# Editing a nanobody against an anti-sigma factor antagonist

The target is an anti-sigma factor antagonist from Anaerolineae.

Target sequence: MTANKLEVTVHYQPNAAVFDLSGELTALAGEALQAAYGAAENQNPEVIFLNFASVDYINSTGIAAIISLLARARQANRSLMAYGLRPFYAELFEVAGLANYMPILSAEADLLEPA

Starting nanobody, numbered sequentially along the chain: QVQLVESGGGLVQAGDSLRLSCAASGRTPYRLAMAWFRQAPGKEREFVAAIFTLFDSTYYADSVRGRFTISKDNAKNTVNLRMNSLKSEDTAIYYCAASLPRARILVGNENDYDYWGQGTQVTVSS

Computed backbone of the complex, before any changes:
């Protein structure tokens, strides 16, 4: 039996990898995330960005899968950063304390001063 | 240690175009935002343009919007500023700046940039 599996597409910028996540972040997500990490680490990125824009659903086992990925990245002195989280899930990551270890980026930067 | 090096400055006539380039030398950490600032004689340094490298989002000061274009080249790991329809008011030293990854950046705030180049002079004569 399969639920909506998480799909991970990896692409690169200089010194970074970006994981485009699509689907559901649940117990089934761990394999896809770890496989994407295994592929990406060959490029020795300093930072891995997790793009949650196409993630429809996140539960506690999905969060555990993210924490496992974070632990692996930190052991290799790589940063993880998140973006594209729906406000509900961004708040959930904040309350769970995950944002302290995996910062959540603003979707866009703003100018402070009107030009 | 990252050092940013600007190139492409020079003396041009009003109405001309010029292309500035910013390259990193040495070890190059990921740069979440890259920007151009400029400082005219007797004035404070001011924001010109920025690119948020993750999203390719671009931002411009009103004084240059529509005339200047910022872009990046991932293959060369450079950031470029194409300046069209140059005016004497564009005369300044142009500085490249870069910000390391962080949760929030205000692209027009020079204090949010961690690395700065030495600058390249652009002079526009009438």
């Amino acid at each position: 039996m399969t639920a909506n599996k998480l799909e991970v597409t990896v692409h690169y910028q200089p010194n970074a990898a970006v994981f485009d996540l699509s689907g559901e972040l649940t117990a089934l997500a761990g394999e896809a995330l770890q496989a994407a990490y295994g592929a990406a680490e060959n490029q020795n990125p300093e930072v891995i960005f997790l793009n949650f824009a196409s993630v429809d659903y996140i539960n506690s086992t999905g969060i555990a899968a993210i924490i496992s990925l974070l632990a692996r990245a930190r052991q290799a002195n790589r940063s993880l950063m998140a973006y594209g989280l729906r406000p509900f899930y961004a708040e959930l990551f904040e309350v769970a304390g995950l944002a302290n270890y995996m910062p959540i980026l603003s979707a866009e930067a703003d100018l402070l001063e009107p030009a | 240690q990252v050092q940013l090096v600007e190139s492409g400055g020079g003396l041009v006539q009003a109405g001309d175009s010029l292309r500035l380039s910013c390259a990193a030398s040495g070890r190059t950490p990921y740069r979440l935002a890259m920007a151009w600032f400029r400082q005219a004689p007797g004035k404070e340094r001011e924001f010109v343009a920025a690119i948020f490298t993750l999203f390719d989002s671009t931002y411009y000061a009103d004084s240059v919007r529509g005339r200047f274009t910022i872009s990046k080249d991932n293959a060369k790991n450079t950031v470029n500023l194409r300046m069209n329809s140059l005016k004497s008011e564009d005369t300044a030293i142009y500085y490249c700046a870069a910000s390391l990854p962080r949760a929030r950046i205000l692209v027009g705030n020079e204090n949010d940039y961690d690395y700065w180049g030495q600058g390249t002079q652009v002079t526009v004569s009438s």

All structures and outcomes here come from computation, so "superior" and "inferior" refer to predicted interface scores, not measured affinities.

## 1. Positions 28 and 30

Changing the binder's threonine 28 to serine and tyrosine 30 to asparagine, both in CDR1, produced a large predicted loss. Originally, the Thr28 backbone hydrogen-bonded to target Asn15. Tyr30 hydrogen-bonded to target Gln13, made a backbone hydrogen bond to Glu46, and lay against Asn15, Ala16, Val47 and Phe49. The edited design could not be placed reliably, perhaps partly because small, polar asparagine covers that greasy patch poorly. The starting design remained the incumbent, the best so far.

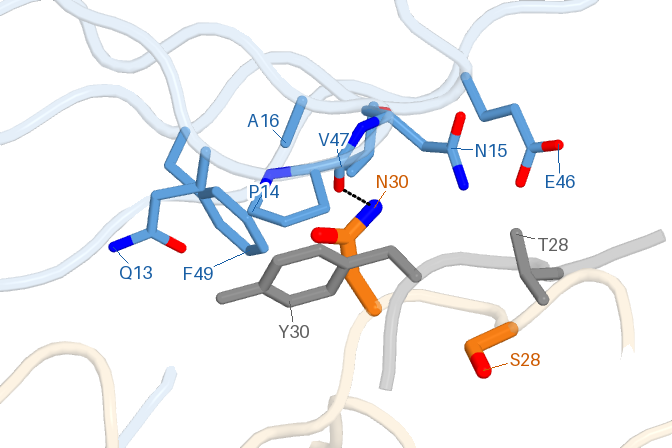
Tyrosine 30 to asparagine and threonine 28 to serine near target Asn15, Val47 and Phe49, with old side chains gray, new ones orange and target residues blue. In every panel, a dashed line is a polar contact in that particular model; the text counts only contacts that most of the models share.

## 2. Positions 57, 102 and 104

Serine 57 to lysine in CDR2, with arginine 102 to glycine and arginine 104 to lysine in CDR3, was inferior by the score. Positions 57 and 104 had no lasting contact before or after, and 102 still only grazed target Met81 and Leu105. Binder Leu32 lost its packing on target Phe49, but the contacts offered no clear explanation.

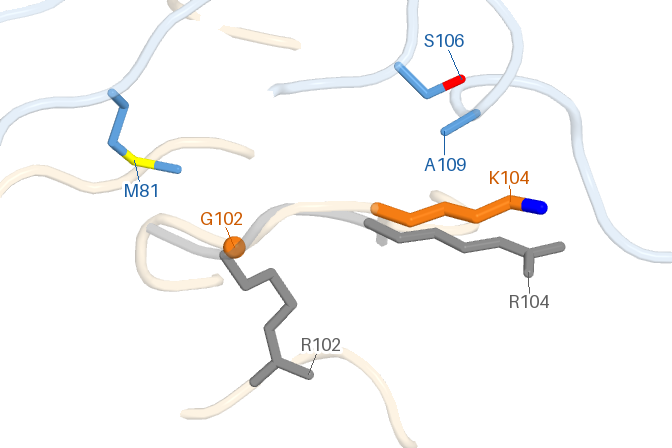
Arginine 104 to lysine and arginine 102 to glycine, with target Met81, Ser106 and Ala109.

## 3. Positions 30 and 107

With tyrosine 30 to glutamine and CDR3 valine 107 to tyrosine, the design was predicted to bind more weakly. Gln30 still reached target Gln13, Val47 and Phe49, but not Asn15, Ala16 or Glu46. Val107 had packed against target Leu111, whereas the bulkier tyrosine found no stable partner. The binder shifted, also losing the Leu32 packing and the Thr53 backbone bond to target Gln13. Either edit could have been responsible.

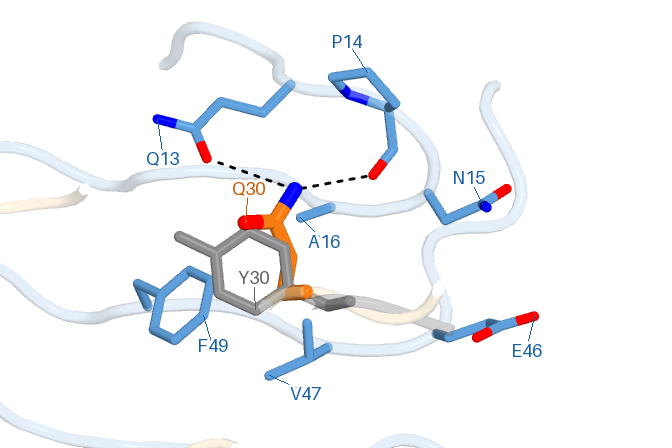
Tyrosine 30 to glutamine, with target Gln13, Val47 and Phe49.

## 4. Positions 30, 32 and 104

Tyrosine 30 to leucine, leucine 32 to isoleucine and arginine 104 to asparagine together underperformed in silico. Leu30 covered target Val47 and Phe49 without tyrosine's hydrogen bonds, and position 32 traded target Phe49 for Leu105. In a shifted pose, Asn104 bonded to target Ser106, and binder Ile105 paired its backbone with target Ser106 and Glu108. These additions apparently did not offset the losses, which included the Leu54 backbone bond to target Gln13.

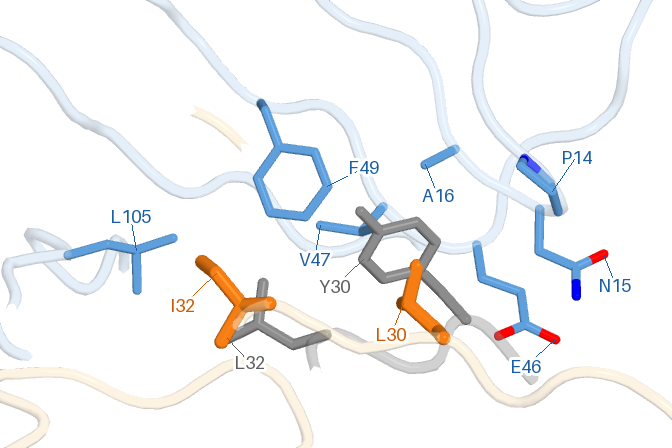
Tyrosine 30 to leucine and leucine 32 to isoleucine, with target Val47, Phe49 and Leu105.

## 5. Positions 30, 55 and 103

Combining tyrosine 30 to leucine, phenylalanine 55 to tryptophan and alanine 103 to phenylalanine was expected to reduce affinity sharply. In the incumbent, Phe55 of CDR2 rested on target Tyr83 and Ala107, while Ala103 of CDR3 brushed Met81 and residues 103–106. No dependable binding arrangement emerged. Since Leu30 had allowed one in design 4, crowding by the larger rings was a plausible contributor.

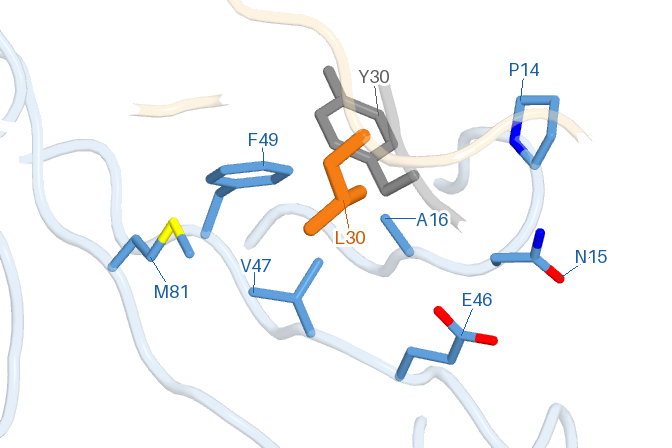
Tyrosine 30 to leucine, with target Ala16, Val47 and Phe49.

## 6. Positions 54 and 103

Leucine 54 to arginine in CDR2, paired with alanine 103 to serine, was far inferior by the score. Leu54 had sat against target Phe49 and Tyr83, and the edited binder's placement was uncertain. Burying a charge against aromatic rings may have been costly, although the serine's share could not be separated.

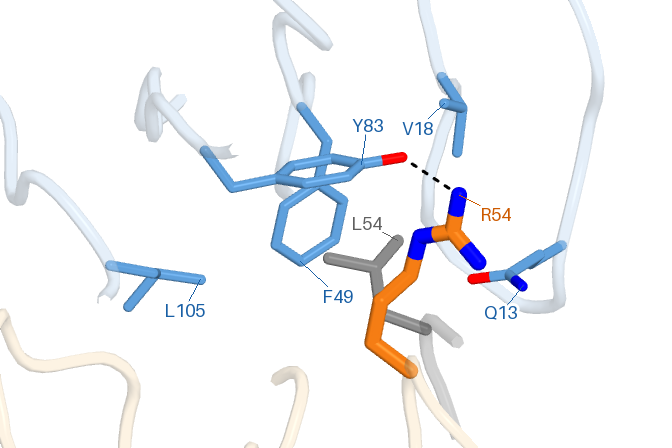
Leucine 54 to arginine, with target Val18, Phe49 and Tyr83.

## 7. Positions 54, 103 and 106

A predicted loss followed leucine 54 to isoleucine, alanine 103 to lysine and leucine 106 to arginine. Ile54 kept the hydrophobic packing and added target Val18, but lacked the backbone bond to Gln13. Lys103 formed a salt bridge with target Glu94. In CDR3, Arg106 gave up leucine's contact with target Leu112, and binder Leu32 left target Phe49. A new salt bridge was thus not enough to improve this combination.

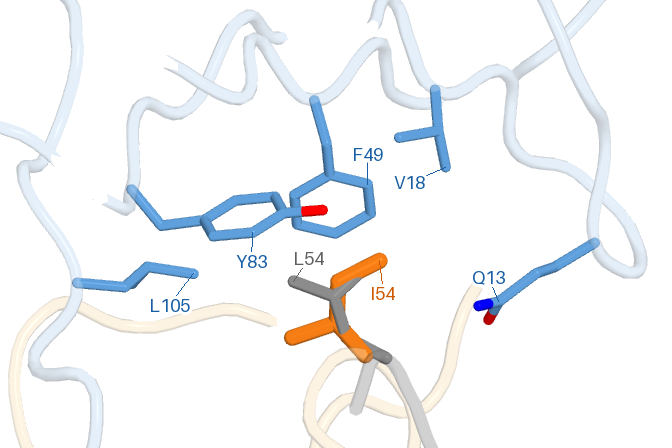
Leucine 54 to isoleucine, with target Gln13, Val18, Phe49 and Tyr83.

## 8. Positions 30 and 106

Tyrosine 30 to proline with leucine 106 to arginine left the score essentially unchanged. Pro30 packed against target Asn15, Glu46 and Val47, while Arg106 only skimmed Asp110. The binder moved, losing contacts made by Leu32, Leu54 and Asn74, but bringing its Pro101 onto target Phe49, Thr28 onto Pro14 and Phe55 onto Ser106. This repacking may have compensated for the missing tyrosine. The incumbent stayed.

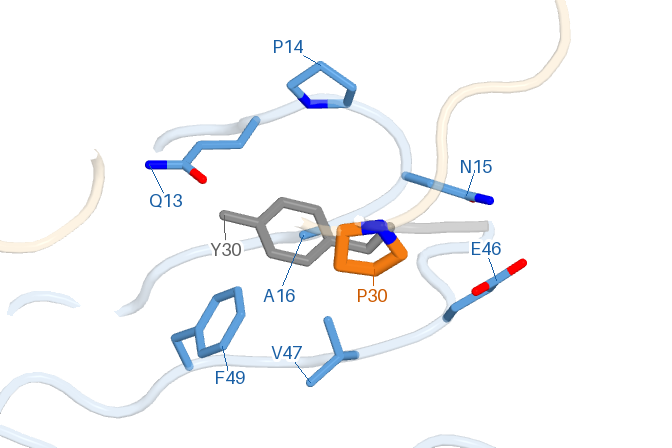
Tyrosine 30 to proline, with target Asn15, Glu46, Val47 and Phe49.

## 9. Positions 28 and 30

Threonine 28 to aspartate and tyrosine 30 to arginine underperformed badly in silico. No trustworthy pose replaced the one in which these residues had engaged target Asn15, Val47 and Phe49. Even with target Glu46 nearby, two new charges may have suited this partly hydrophobic surface poorly.

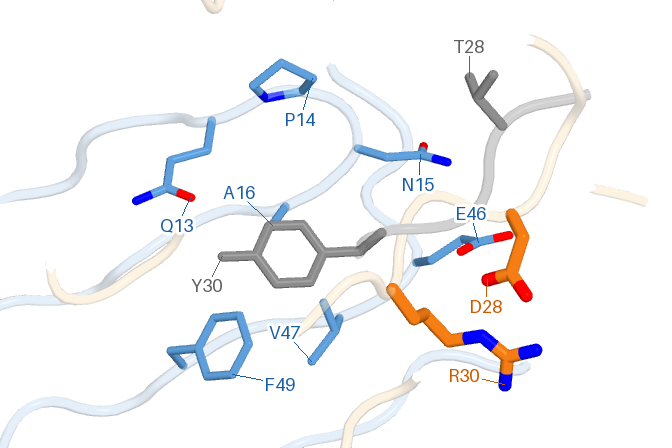
Tyrosine 30 to arginine and threonine 28 to aspartate, laid onto the incumbent's pose beside target Asn15, Glu46 and Phe49.

## 10. Positions 29 and 103

The design carrying CDR1 proline 29 to leucine and alanine 103 to serine was predicted to bind more weakly. Position 29 stayed peripheral, grazing target Pro14 instead of Glu46. Ser103 gained backbone hydrogen bonds with target Ser106, but binder Thr53 and Leu54 lost theirs to Gln13. Removing proline's rigidity may have disturbed the neighboring loops, though neither edit was tested alone.

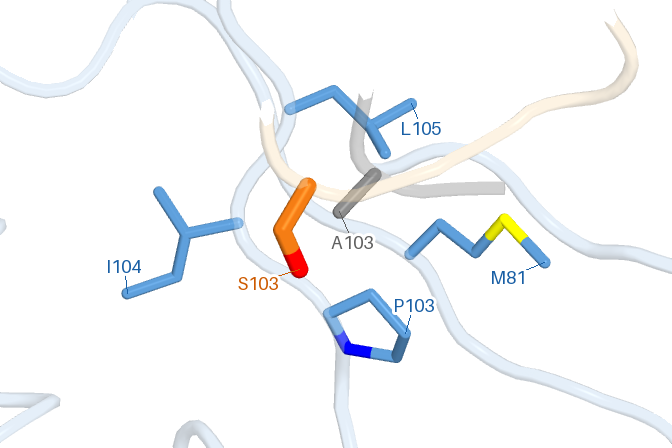
Alanine 103 to serine, with target Met81, Pro103, Ile104 and Leu105.

## 11. Positions 52 and 106

Phenylalanine 52 to isoleucine in CDR2, with leucine 106 to asparagine, yielded a predicted gain. Phe52 had made no persistent contact, and Ile52 just reached target Leu111. Position 106 moved from target Leu112 to Glu113, a reasonable neighbor for a polar amide. Binder Phe55 and Ser57 now engaged target Glu108, and Tyr59 packed on Leu112, suggesting that CDR2 had seated better. Binder Leu32 again left target Phe49, so that contact appeared dispensable. This design became the incumbent.

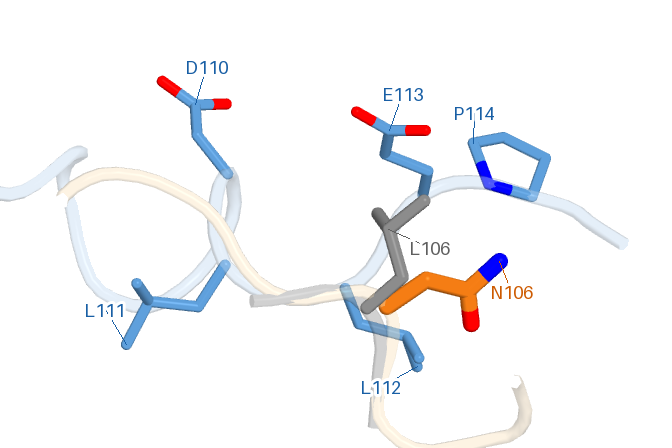
Leucine 106 to asparagine, with target Asp110, Leu112 and Glu113.

## 12. Positions 30, 32 and 53

Against the new incumbent, tyrosine 30 to serine, leucine 32 to alanine and threonine 53 to arginine caused a large predicted loss. Tyr30 had covered target Ala16, Val47 and Phe49, Leu32 had brushed Leu105, and the Thr53 backbone had bonded to Gln13. The resulting complex was too uncertain to interpret. Stripping nonpolar surface from CDR1 and adding a long, charged side chain to CDR2 could both have contributed.

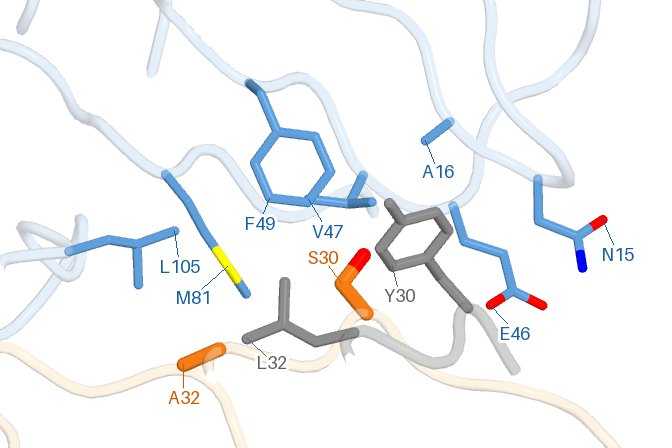
Tyrosine 30 to serine and leucine 32 to alanine, with target Val47, Phe49 and Leu105.

## 13. Positions 53 and 103

Threonine 53 to asparagine and alanine 103 to valine were together expected to enhance affinity. Asn53 preserved the backbone bond to target Gln13, against which binder Tyr30 now also packed. Val103 lightly touched the same target residues as alanine, plus Pro103. Binder Ile105 and Val107 lost contacts with target Leu112, so the contacts did not fully explain the gain. Both edits were carried forward.

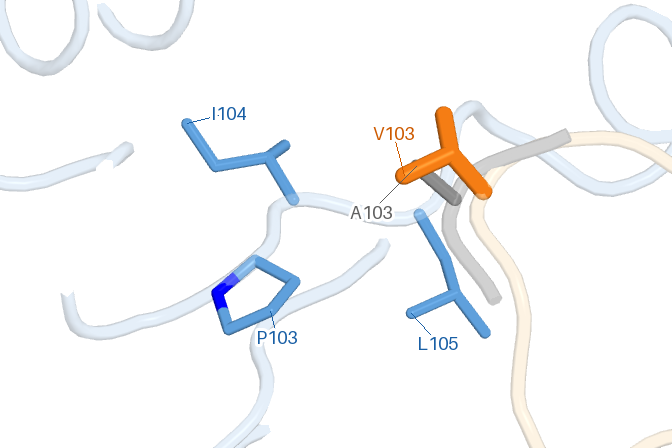
Alanine 103 to valine, with target Pro103, Ile104 and Leu105.

## 14. Positions 28 and 111

Threonine 28 to leucine and CDR3 asparagine 111 to glutamate scored about level with the incumbent, which was retained. Leu28 kept the hydrogen bond to target Asn15, consistent with that bond using the backbone. Binder position 111 made no regular contact in either form.

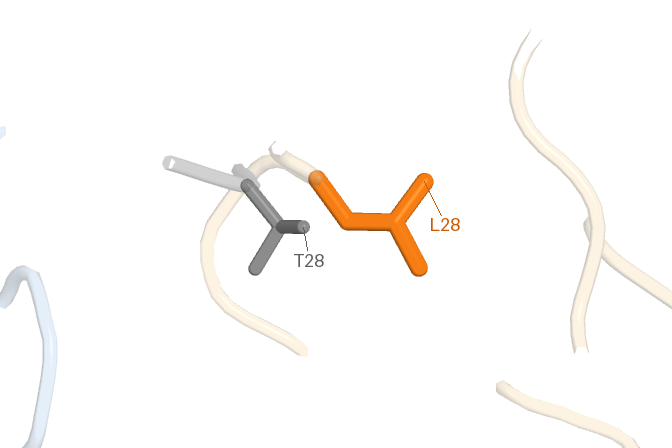
Threonine 28 to leucine, with no target residue near enough to draw.

## 15. Positions 32, 52 and 112

Leucine 32 to phenylalanine, isoleucine 52 to leucine and CDR3 aspartate 112 to glutamate outperformed the incumbent in silico. Position 32 still only grazed target Leu105, and the light contacts of 52 moved from target Leu111 and Leu112 to Ala107 and Ala109. Asp112 had lain near target Glu113, whereas Glu112 avoided that like-charge pairing. Binder Arg104 newly engaged target Ser106 and Glu108. Reduced repulsion and a better-placed CDR3 may both have helped, and all three edits were kept.

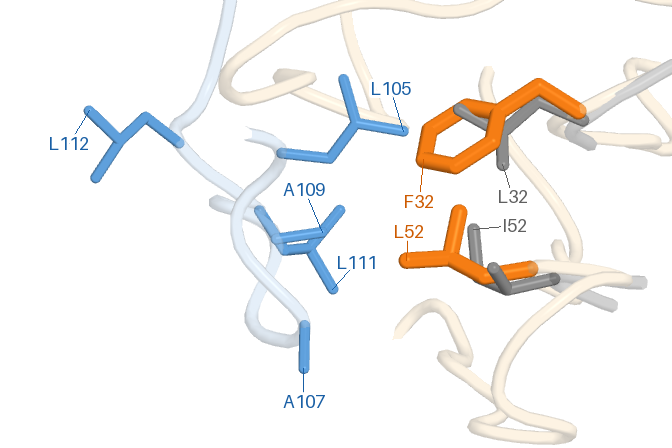
Isoleucine 52 to leucine and leucine 32 to phenylalanine, with target Leu105, Ala107 and Ala109.

## The final design

Design 15 was best overall, far superior to the start by the score, with a confidently predicted interface. It carried Phe32, Leu52, Asn53, Val103, Asn106 and Glu112.

Final sequence: QVQLVESGGGLVQAGDSLRLSCAASGRTPYRFAMAWFRQAPGKEREFVAAILNLFDSTYYADSVRGRFTISKDNAKNTVNLRMNSLKSEDTAIYYCAASLPRVRINVGNENEYDYWGQGTQVTVSS

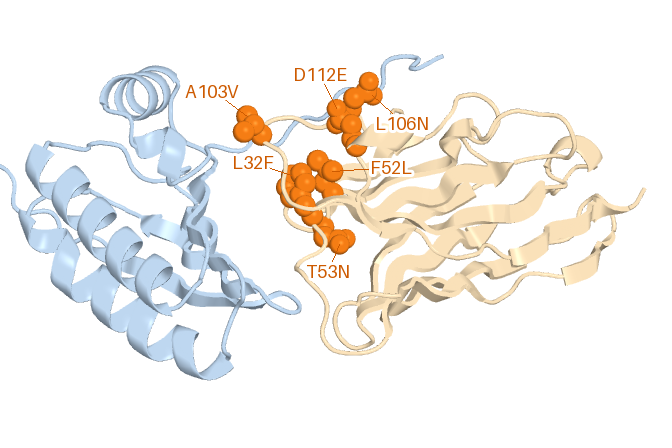
The final complex, with the target pale blue, the binder pale orange and side chains differing from the start as orange spheres.

## What the predictions favor

The predictions favored nonpolar cover for target Val47, Phe49 and Tyr83, supplied by binder Tyr30, Leu54 and Phe55. Tyrosine at 30 combined packing with hydrogen bonding to target Gln13; among designs replacing it, only the proline one held level. Binder positions 28 and 53 bonded through their backbones and tolerated some side-chain change.

Along target residues 106–112, the predictions favored CDR3 backbone pairing through Val103, Ile105 and Val107, with polar Asn106 alongside. Arg104 supplied a positive charge for salt bridges with target Glu108 and Asp110, while Val107 packed on Leu111.

Designs with polar or charged replacements at binder position 30, arginine at 53 or 54, or large side chains at 103 fared poorly, and an acidic group close to target Glu113 seemed best avoided. Because edits always came in groups, these preferences remain inferences.